# Designing a minibinder for the aclP carrier domain

The target is the carrier domain of the nonribosomal peptide synthetase aclP from Aspergillus oryzae.

Target sequence: SPMEKLVGDAFRDILQLGKDVALHTHSSFRELGGHSLLQLLLATRISQGVNRQVPLYVVAQHDRIDHLAAAIDSGL

Starting binder sequence: SLLGVMEAFLAQADLEAKDAIEKGESLDEIIKAFEKQKDVNIEFMKENASDEEVKIFKKDYKDFLKKLKKMAKEAKKKRKQ

Modelled complex:
Amino acid sequence: SPMEKLVGDAFRDILQLGKDVALHTHSSFRELGGHSLLQLLLATRISQGVNRQVPLYVVAQHDRIDHLAAAIDSGL
Amino acid sequence: SLLGVMEAFLAQADLEAKDAIEKGESLDEIIKAFEKQKDVNIEFMKENASDEEVKIFKKDYKDFLKKLKKMAKEAKKKRKQ
């Protein structure tokens, strides 16, 4: 989905992943090397992409691309 | 509890900020992100927690931001020495 692409691009940017790293809808931010401070930066990056502020709790509680994209789409 | 989850997040973030400084990384983007997100994070807490929990979170958020700014200032001083 478009939101999953936006979230995946944000994952790649924040985790500094190369284009050769495959991202899937089930990809986990923490399993890819993410942690609490990076989740803050992730929330900022996603907020810029969707042109609204996404609460930190939403990012912290939805670790997978698909779950986080669904949460953002639902208006969380 | 939502407050407990957020306080655990801030505690972990504190440890990670200290590690980042030891590695020579800047906290400037992190501080800016916390400042930008303050209102939305507090509003989310207001919608999902008690008034007492909101008061505690506001204080914790403000105190954590102050701590990050102090750590960043001290790190810059050490690099000049």
């Amino acid at each position: 989905s478009p939101m999953e692409k936006l979230v995946g691009d944000a994952f790649r940017d924040i985790l500094q992943l190369g284009k050769d790293v495959a991202l899937h809808t089930h990809s986990s931010f923490r399993e890819l090397g993410g942690h609490s401070l990076l989740q803050l930066l992730l929330a900022t990056r996603i907020s810029q992409g969707v042109n609204r502020q996404v609460p930190l709790y939403v990012v912290a509680q939805h670790d997978r691309i698909d779950h986080l994209a669904a949460a953002i789409d639902s208006g969380l | 509890s939502l407050l407990g989850v957020m306080e655990a997040f801030l505690a972990q973030a504190d440890l990670e900020a200290k590690d980042a400084i030891e590695k020579g990384e800047s906290l400037d983007e992190i501080i800016k992100a916390f400042e930008k997100q303050k209102d939305v994070n507090i509003e989310f807490m207001k919608e999902n927690a008690s008034d007492e929990e909101v008061k505690i979170f506001k204080k914790d958020y403000k105190d954590f931001l102050k701590k990050l700014k102090k750590m960043a200032k001290e790190a810059k001083k050490k690099r000049k020495q």

Every structure and binding outcome here is predicted by computation, not measured.

## Contacts along binder helices 1 and 2

What happens with the binder substitutions Ala13→Arg and Lys36→Arg, where the alanine only grazes target Ser36 and Leu37, and the lysine grazes target Gln48 and Gln53?

The variant ranks lower than the starting design, which remains the reference, the best design so far. It has no reliable predicted pose, and neither arginine can be blamed individually.

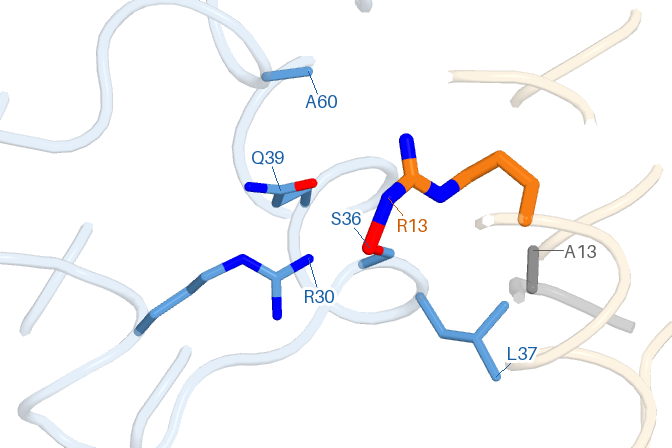
Ala13→Arg near target Ser36, Leu37 and Gln39, with the old side chain in gray, the new one in orange and target residues in blue. Only one of the repeated predictions is pictured each time, with dashes for its possible hydrogen bonds; only those that persist from model to model count as bonds in the text.

How does Phe44→Tyr fare in helix 2, where the phenylalanine rests against target Pro55, Tyr57 and Val58?

Computed binding goes down, and the binder's placement is uncertain. Tyrosine adds only a hydroxyl, which may be costly to bury against this largely nonpolar patch.

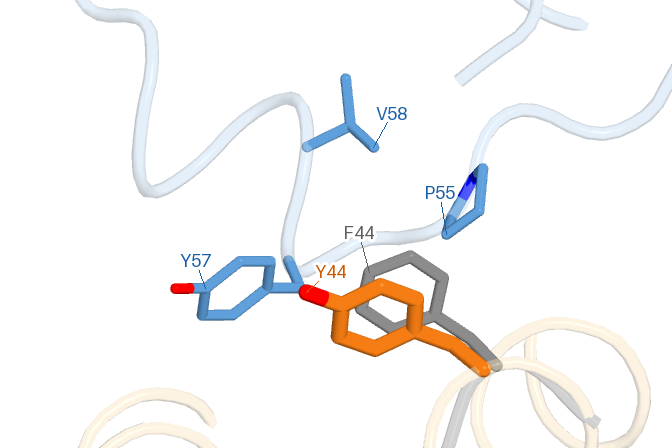
Phe44→Tyr, overlaid on the reference pose, beside target Pro55, Tyr57 and Val58.

What about Lys36→Gly with Gln37→Ala, replacing the lysine near target Gln53 and a glutamine that hydrogen-bonds to target Thr44 and the backbone of target Leu40?

The pair is inferior by the score and yields no dependable pose. Alanine cannot make glutamine's side-chain hydrogen bonds, and glycine can loosen a helix; either might matter in the starting design.

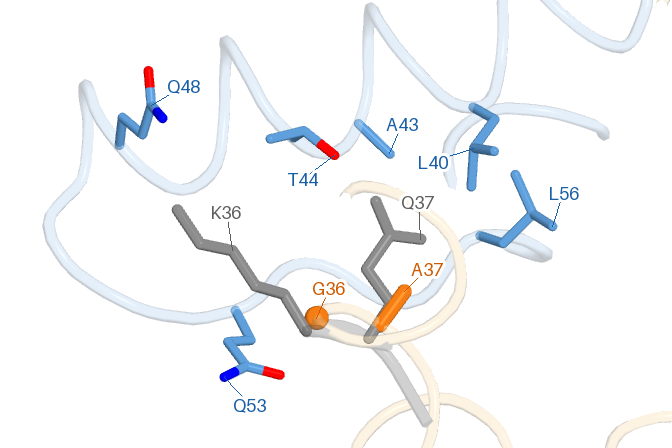
Lys36→Gly and Gln37→Ala, overlaid on the reference pose, with target Leu40, Thr44, Gln48 and Gln53.

What comes of Gln12→Ser with Ala33→Leu, when the glutamine in helix 1 touches target Ser36 and the alanine in helix 2 touches target Leu40?

This variant is predicted to bind more weakly. No trustworthy model of the complex emerges, and the trial cannot separate the two substitutions.

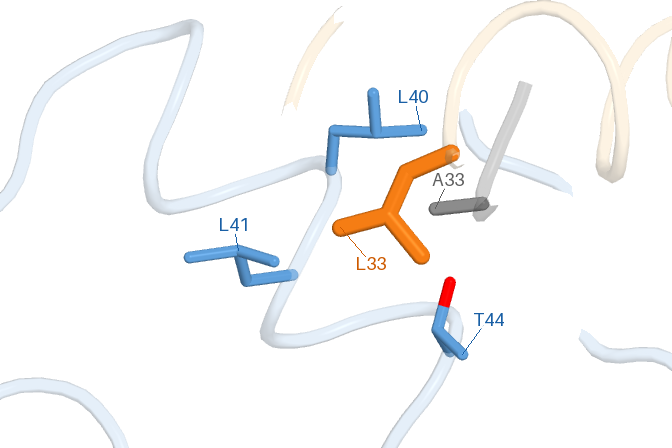
Ala33→Leu beside target Leu40, Leu41 and Thr44.

What does Asn41→Lys do in helix 2, where the asparagine hydrogen-bonds to the backbone of target Leu56?

It ranks lower, with no clear pose. Asparagine's short amide can both donate and accept hydrogen bonds, so it probably suits the target backbone better than a long, charged lysine.

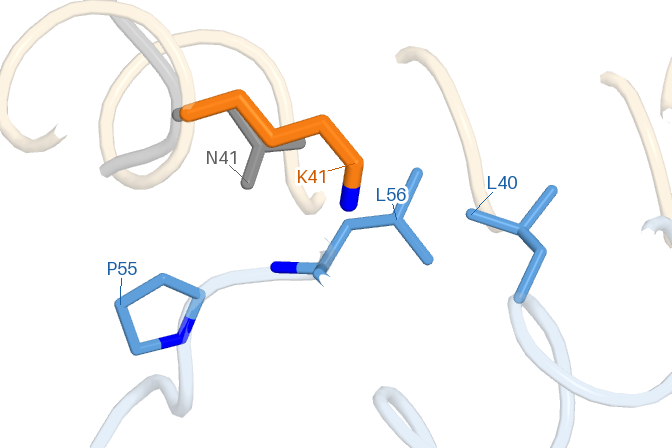
Asn41→Lys, overlaid on the reference pose, near target Leu40, Pro55 and Leu56.

And Phe9→Ser, at a helix 1 position whose ring lies against target Ser36, Gln39, Leu56 and Ala60?

Computed binding drops, and the starting design is still the reference. The variant cannot be placed reliably, but a small, polar serine would likely leave empty the space that the ring fills.

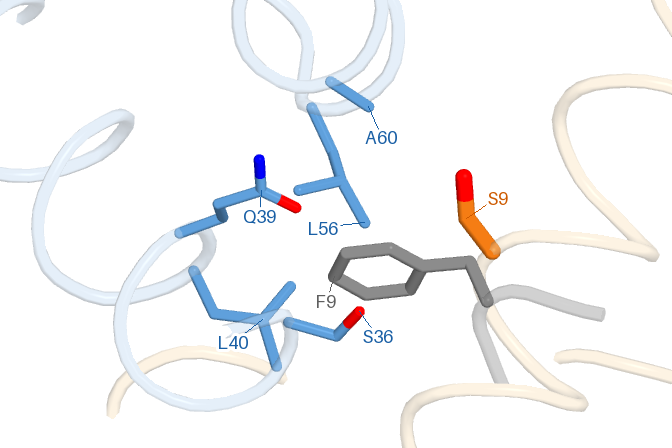
Phe9→Ser among target Ser36, Gln39, Leu56 and Ala60.

## Around target His35, Leu40 and Tyr57

Binder Glu16 hydrogen-bonds to target His35 and the backbone of target Ser36 and Leu37, while binder Ala33 touches target Leu40. What follows from Glu16→Asp with Ala33→Leu?

The pair is superior by the score and becomes the reference. Binder Asp16 keeps the bonds to target His35 and Ser36, and binder Leu33 still meets target Leu40. Binder Phe9 gains a backbone hydrogen bond to target Ser36, and binder Phe34 now reaches target Leu37 and Leu56. The shorter acid may let the helices settle more snugly, although the leucine could also contribute.

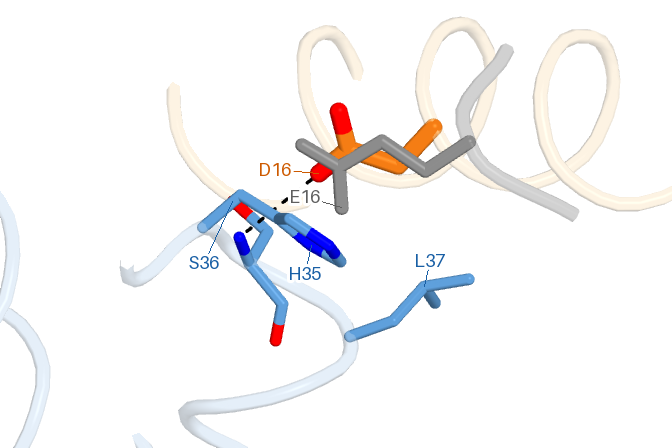
Glu16→Asp beside target His35, Ser36 and Leu37.

What is the effect of Ala13→Met with Leu33→Tyr, enlarging both the side chain that brushes target Ser36 and Leu37 and the one on target Leu40?

Computed binding falls sharply, leaving no credible pose. The tyrosine may fit poorly where leucine sits, but its effect cannot be separated from the methionine's.

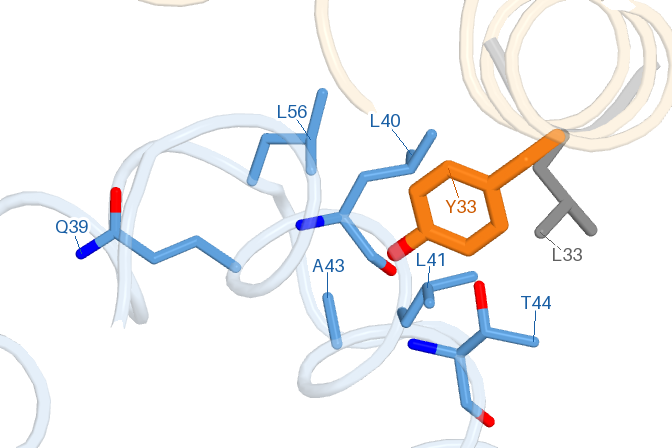
Leu33→Tyr, overlaid on the reference pose, near target Leu40, Ala43 and Thr44.

How do Leu2→Pro and Gln12→Ala fare together, given that the leucine contacts target Tyr57 and the glutamine contacts target Ser36?

The variant ranks higher, and both substitutions pass into the reference. Binder Pro2 stays on target Tyr57, while binder Ala12 only skims target Ser36 and binder Phe9 loses its backbone bond to that serine. Proline is tolerated at the start of a helix and alanine favors helices, but the contacts do not explain the gain.

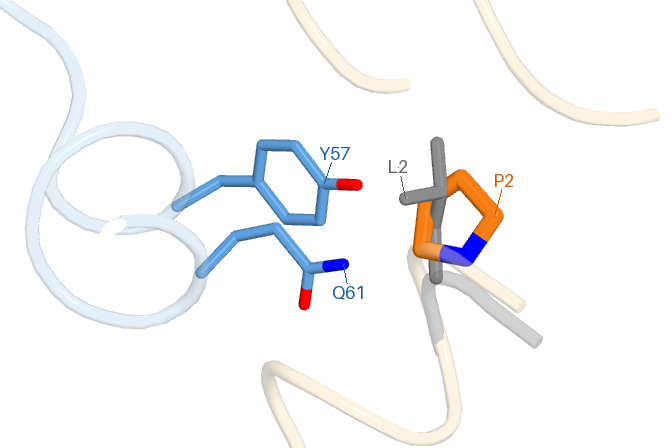
Leu2→Pro near target Tyr57 and Gln61.

What if Asp16→Glu restores the longer acid, where the aspartate bonds to target His35 and the backbone of target Ser36?

The design is predicted to bind far more weakly. Glutamate keeps those bonds and regains one to the backbone of target Leu37, yet binder Asn41 loses contact with target Pro55. This lone substitution shows that length matters here, perhaps because the extra methylene shifts how the rest of the binder sits.

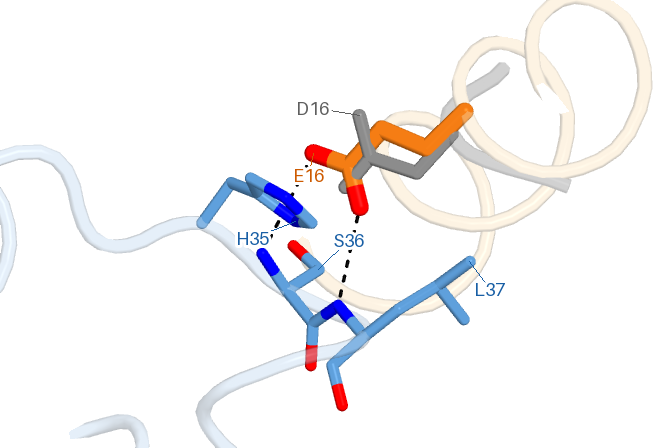
Asp16→Glu with target His35, Ser36 and Leu37.

What does Pro2→Tyr change, where the proline leans on target Tyr57?

Computed binding stays about level, so the reference keeps proline. The new ring also meets target Tyr57; binder Phe44 gains contact with target Val58, while binder Asn41 loses its bond to the backbone of target Tyr57. Either ring seems adequate at this end of the helix.

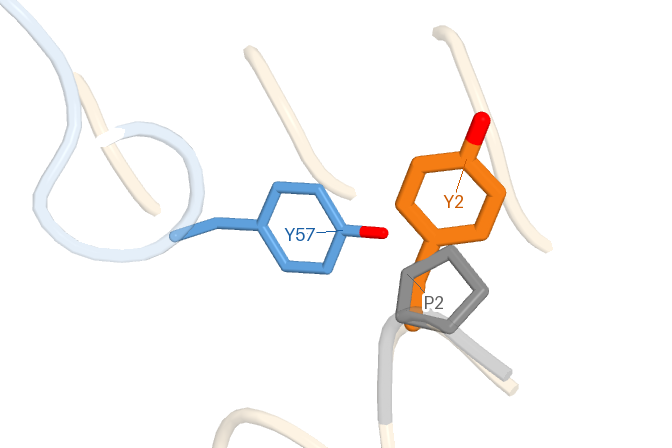
Pro2→Tyr beside target Tyr57.

## Helix 2 and the target's leucines

Binder Ile30 sits against target Leu40, and binder Tyr61, in helix 3, just reaches target Leu56. What results from Ile30→Leu with Tyr61→Glu?

The variant ranks far lower. Binder Leu30 meets target Leu37 instead, and binder Glu61 has no lasting target contact. Despite some new contacts elsewhere, binder Pro2 leaves target Tyr57 and binder Phe9 leaves target Gln39 and Ala60. Either substitution might disturb how the helices pack and so displace helix 1.

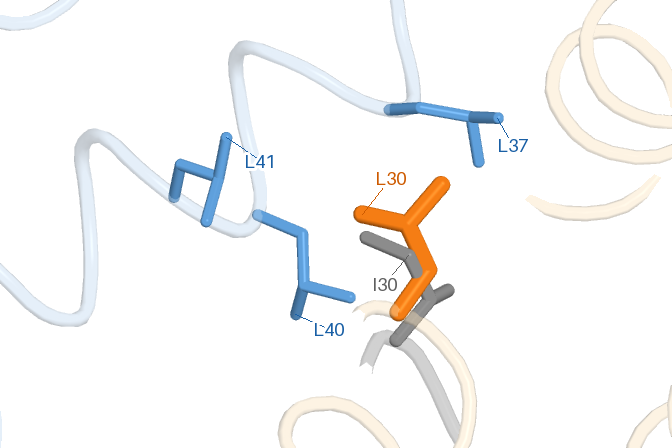
Ile30→Leu near target Leu37, Leu40 and Leu41.

What about Leu33→Tyr with Phe34→Met, where the leucine touches target Leu40 and the phenylalanine spans target Leu37, Leu40 and Leu56?

This pair is greatly inferior by the score. Binder Tyr33 reaches target Leu40, Ala43 and Thr44, but binder Met34 retains only target Leu40. Hydrogen bonds disappear between binder Lys36 and target Gln53, and between binder Gln37 and the backbone of target Val54 and Leu56. Both variants carrying Tyr33 fall steeply, which casts suspicion on it without isolating it.

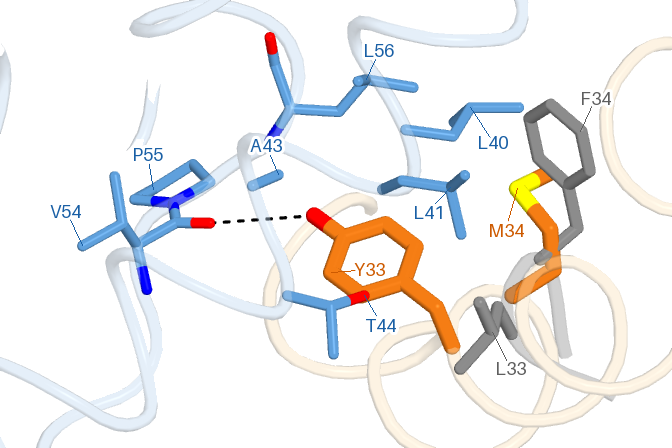
Leu33→Tyr and Phe34→Met with target Leu40, Ala43, Thr44 and Leu56.

## The middle of helix 1

How does the design respond to Pro2→Glu with Ala13→Gln, replacing the proline on target Tyr57 and the alanine in faint contact with target Ser36 and Leu37?

Computed binding goes down steeply, and the pose is unresolved. Both substitutions put polar groups near largely nonpolar target side chains, so either could be responsible.

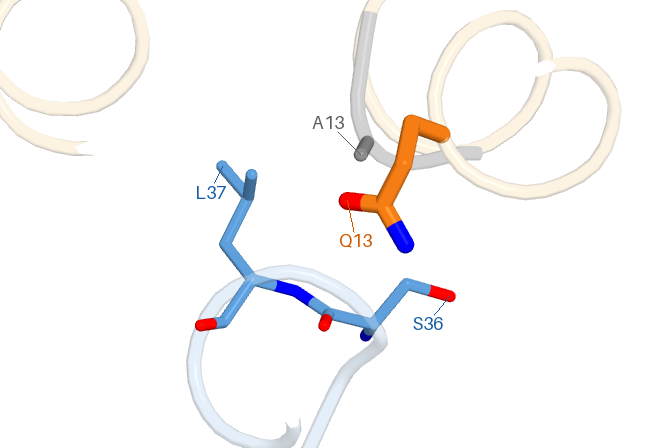
Ala13→Gln beside target Ser36 and Leu37.

And Ala13→Phe alone, at that same lightly touching position by target Ser36 and Leu37?

It is predicted to bind more tightly and becomes the reference. Binder Phe13 lies against target Ser36, Leu37 and Leu40, and its backbone hydrogen-bonds to the serine. Binder Ala12 and Asp16 also gain bonds to that serine, while binder Phe34 gives up target Leu37 and Leu40. The new ring probably helps by covering leucine surface that alanine cannot reach.

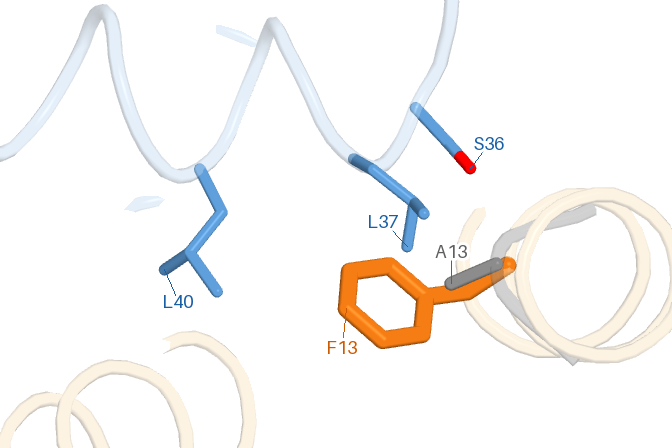
Ala13→Phe with target Ser36, Leu37 and Leu40.

What does Asp14→Ile do, given that the aspartate has no persistent contact with the target?

The variant ranks lower. Isoleucine makes no persistent contact either, but others shift: binder Gln37 gains a bond to target Thr44, for example, while binder Ala12 and Lys36 lose their backbone bonds to target Ser36 and Gln53, respectively. The effect is presumably indirect, and the contacts give no clear cause.

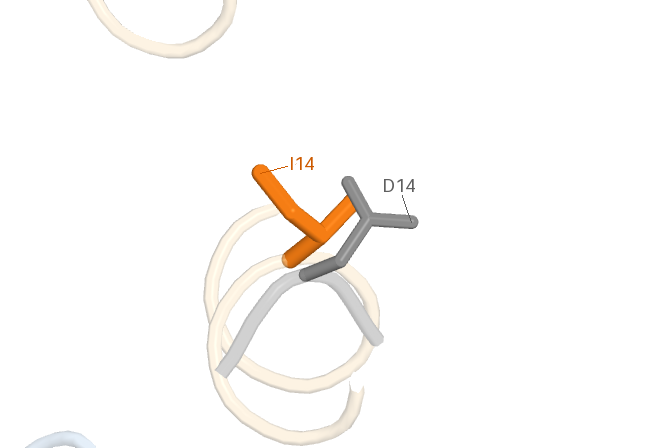
Asp14→Ile, with no target residue near enough to be drawn.

## The polar residues of helix 2

Binder Gln37 touches target Pro55 and bonds to the backbone of target Val54 and Leu56, whereas binder Lys38 has no regular target partner. What happens with Gln37→Ala and Lys38→Arg?

The ranking is essentially unchanged, and the reference stands. Neither new residue engages the target steadily. Among other shifts, binder Met6 picks up target Leu56 and binder Phe44 picks up target Pro55, which may offset the lost hydrogen bonds.

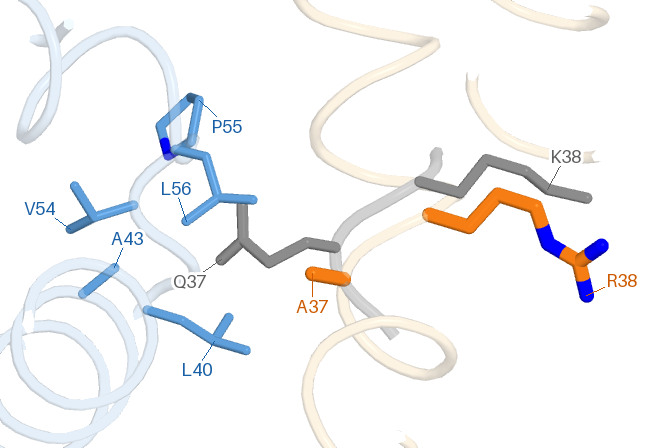
Gln37→Ala and Lys38→Arg near target Val54, Pro55 and Leu56.

What comes of Glu29→Lys with Lys36→Gly, when the glutamate lacks a stable target contact and the lysine bonds through its backbone to target Gln53?

Computed binding is about the same, and neither substitution is kept. Binder Lys29 grazes target Leu41, and binder Gly36 preserves the bond to target Gln53, plausibly because a backbone bond needs no side chain.

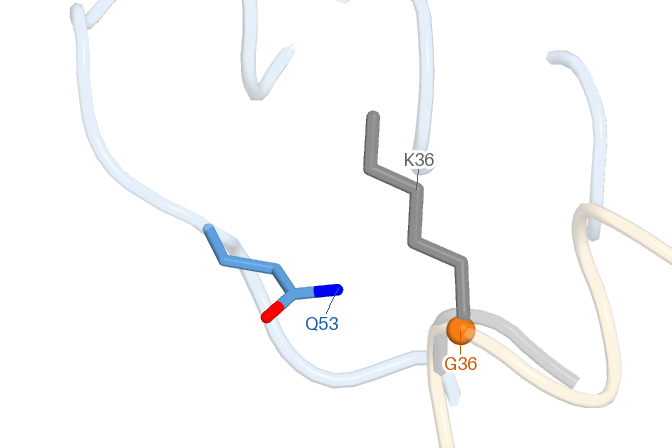
Lys36→Gly beside target Gln53.

## The whole interface

The best design overall carries Leu2→Pro, Gln12→Ala, Ala13→Phe, Glu16→Asp and Ala33→Leu. It ranks far higher than the starting design, and its interface is predicted with confidence.

Final binder sequence: SPLGVMEAFLAAFDLDAKDAIEKGESLDEIIKLFEKQKDVNIEFMKENASDEEVKIFKKDYKDFLKKLKKMAKEAKKKRKQ

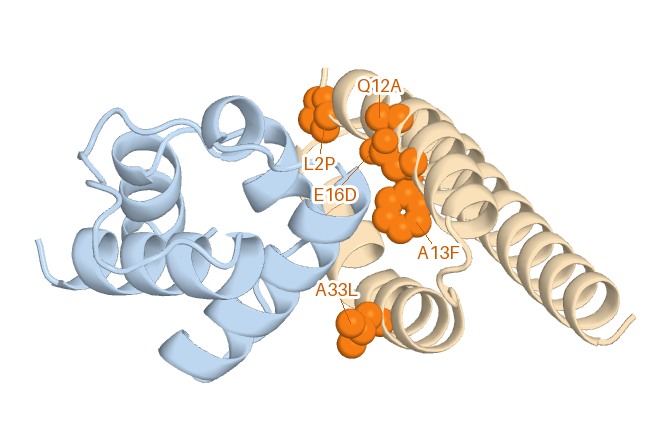
The final complex, with the target in pale blue, the binder in pale orange and side chains that differ from the start as orange spheres.

On binder helix 1, the predictions favor large nonpolar rings at positions 9 and 13, which together cover target Ser36, Leu37, Gln39, Leu40, Leu56 and Ala60. They also favor a short acid, aspartate, at position 16 beside target His35 and Ser36. Proline or tyrosine serves at position 2 against target Tyr57, and alanine suffices at position 12.

On helix 2, the favored design sets nonpolar Ile30 and Leu33 against the target's leucines, though neither is tested alone. Binder Asn41 offers a small amide to the backbone of target Leu56 and Tyr57, and binder Phe44 rests on that tyrosine. The side chains of binder Lys36 and Gln37 each appear dispensable in the final interface, although removing both from the starting design lowers its rank.

In the binder, the predictions disfavor serine at 9, isoleucine at 14, glutamate at 16, lysine at 41 and tyrosine at 44. On the weaker evidence of paired substitutions, they also argue against long polar side chains at 13 and tyrosine at 33.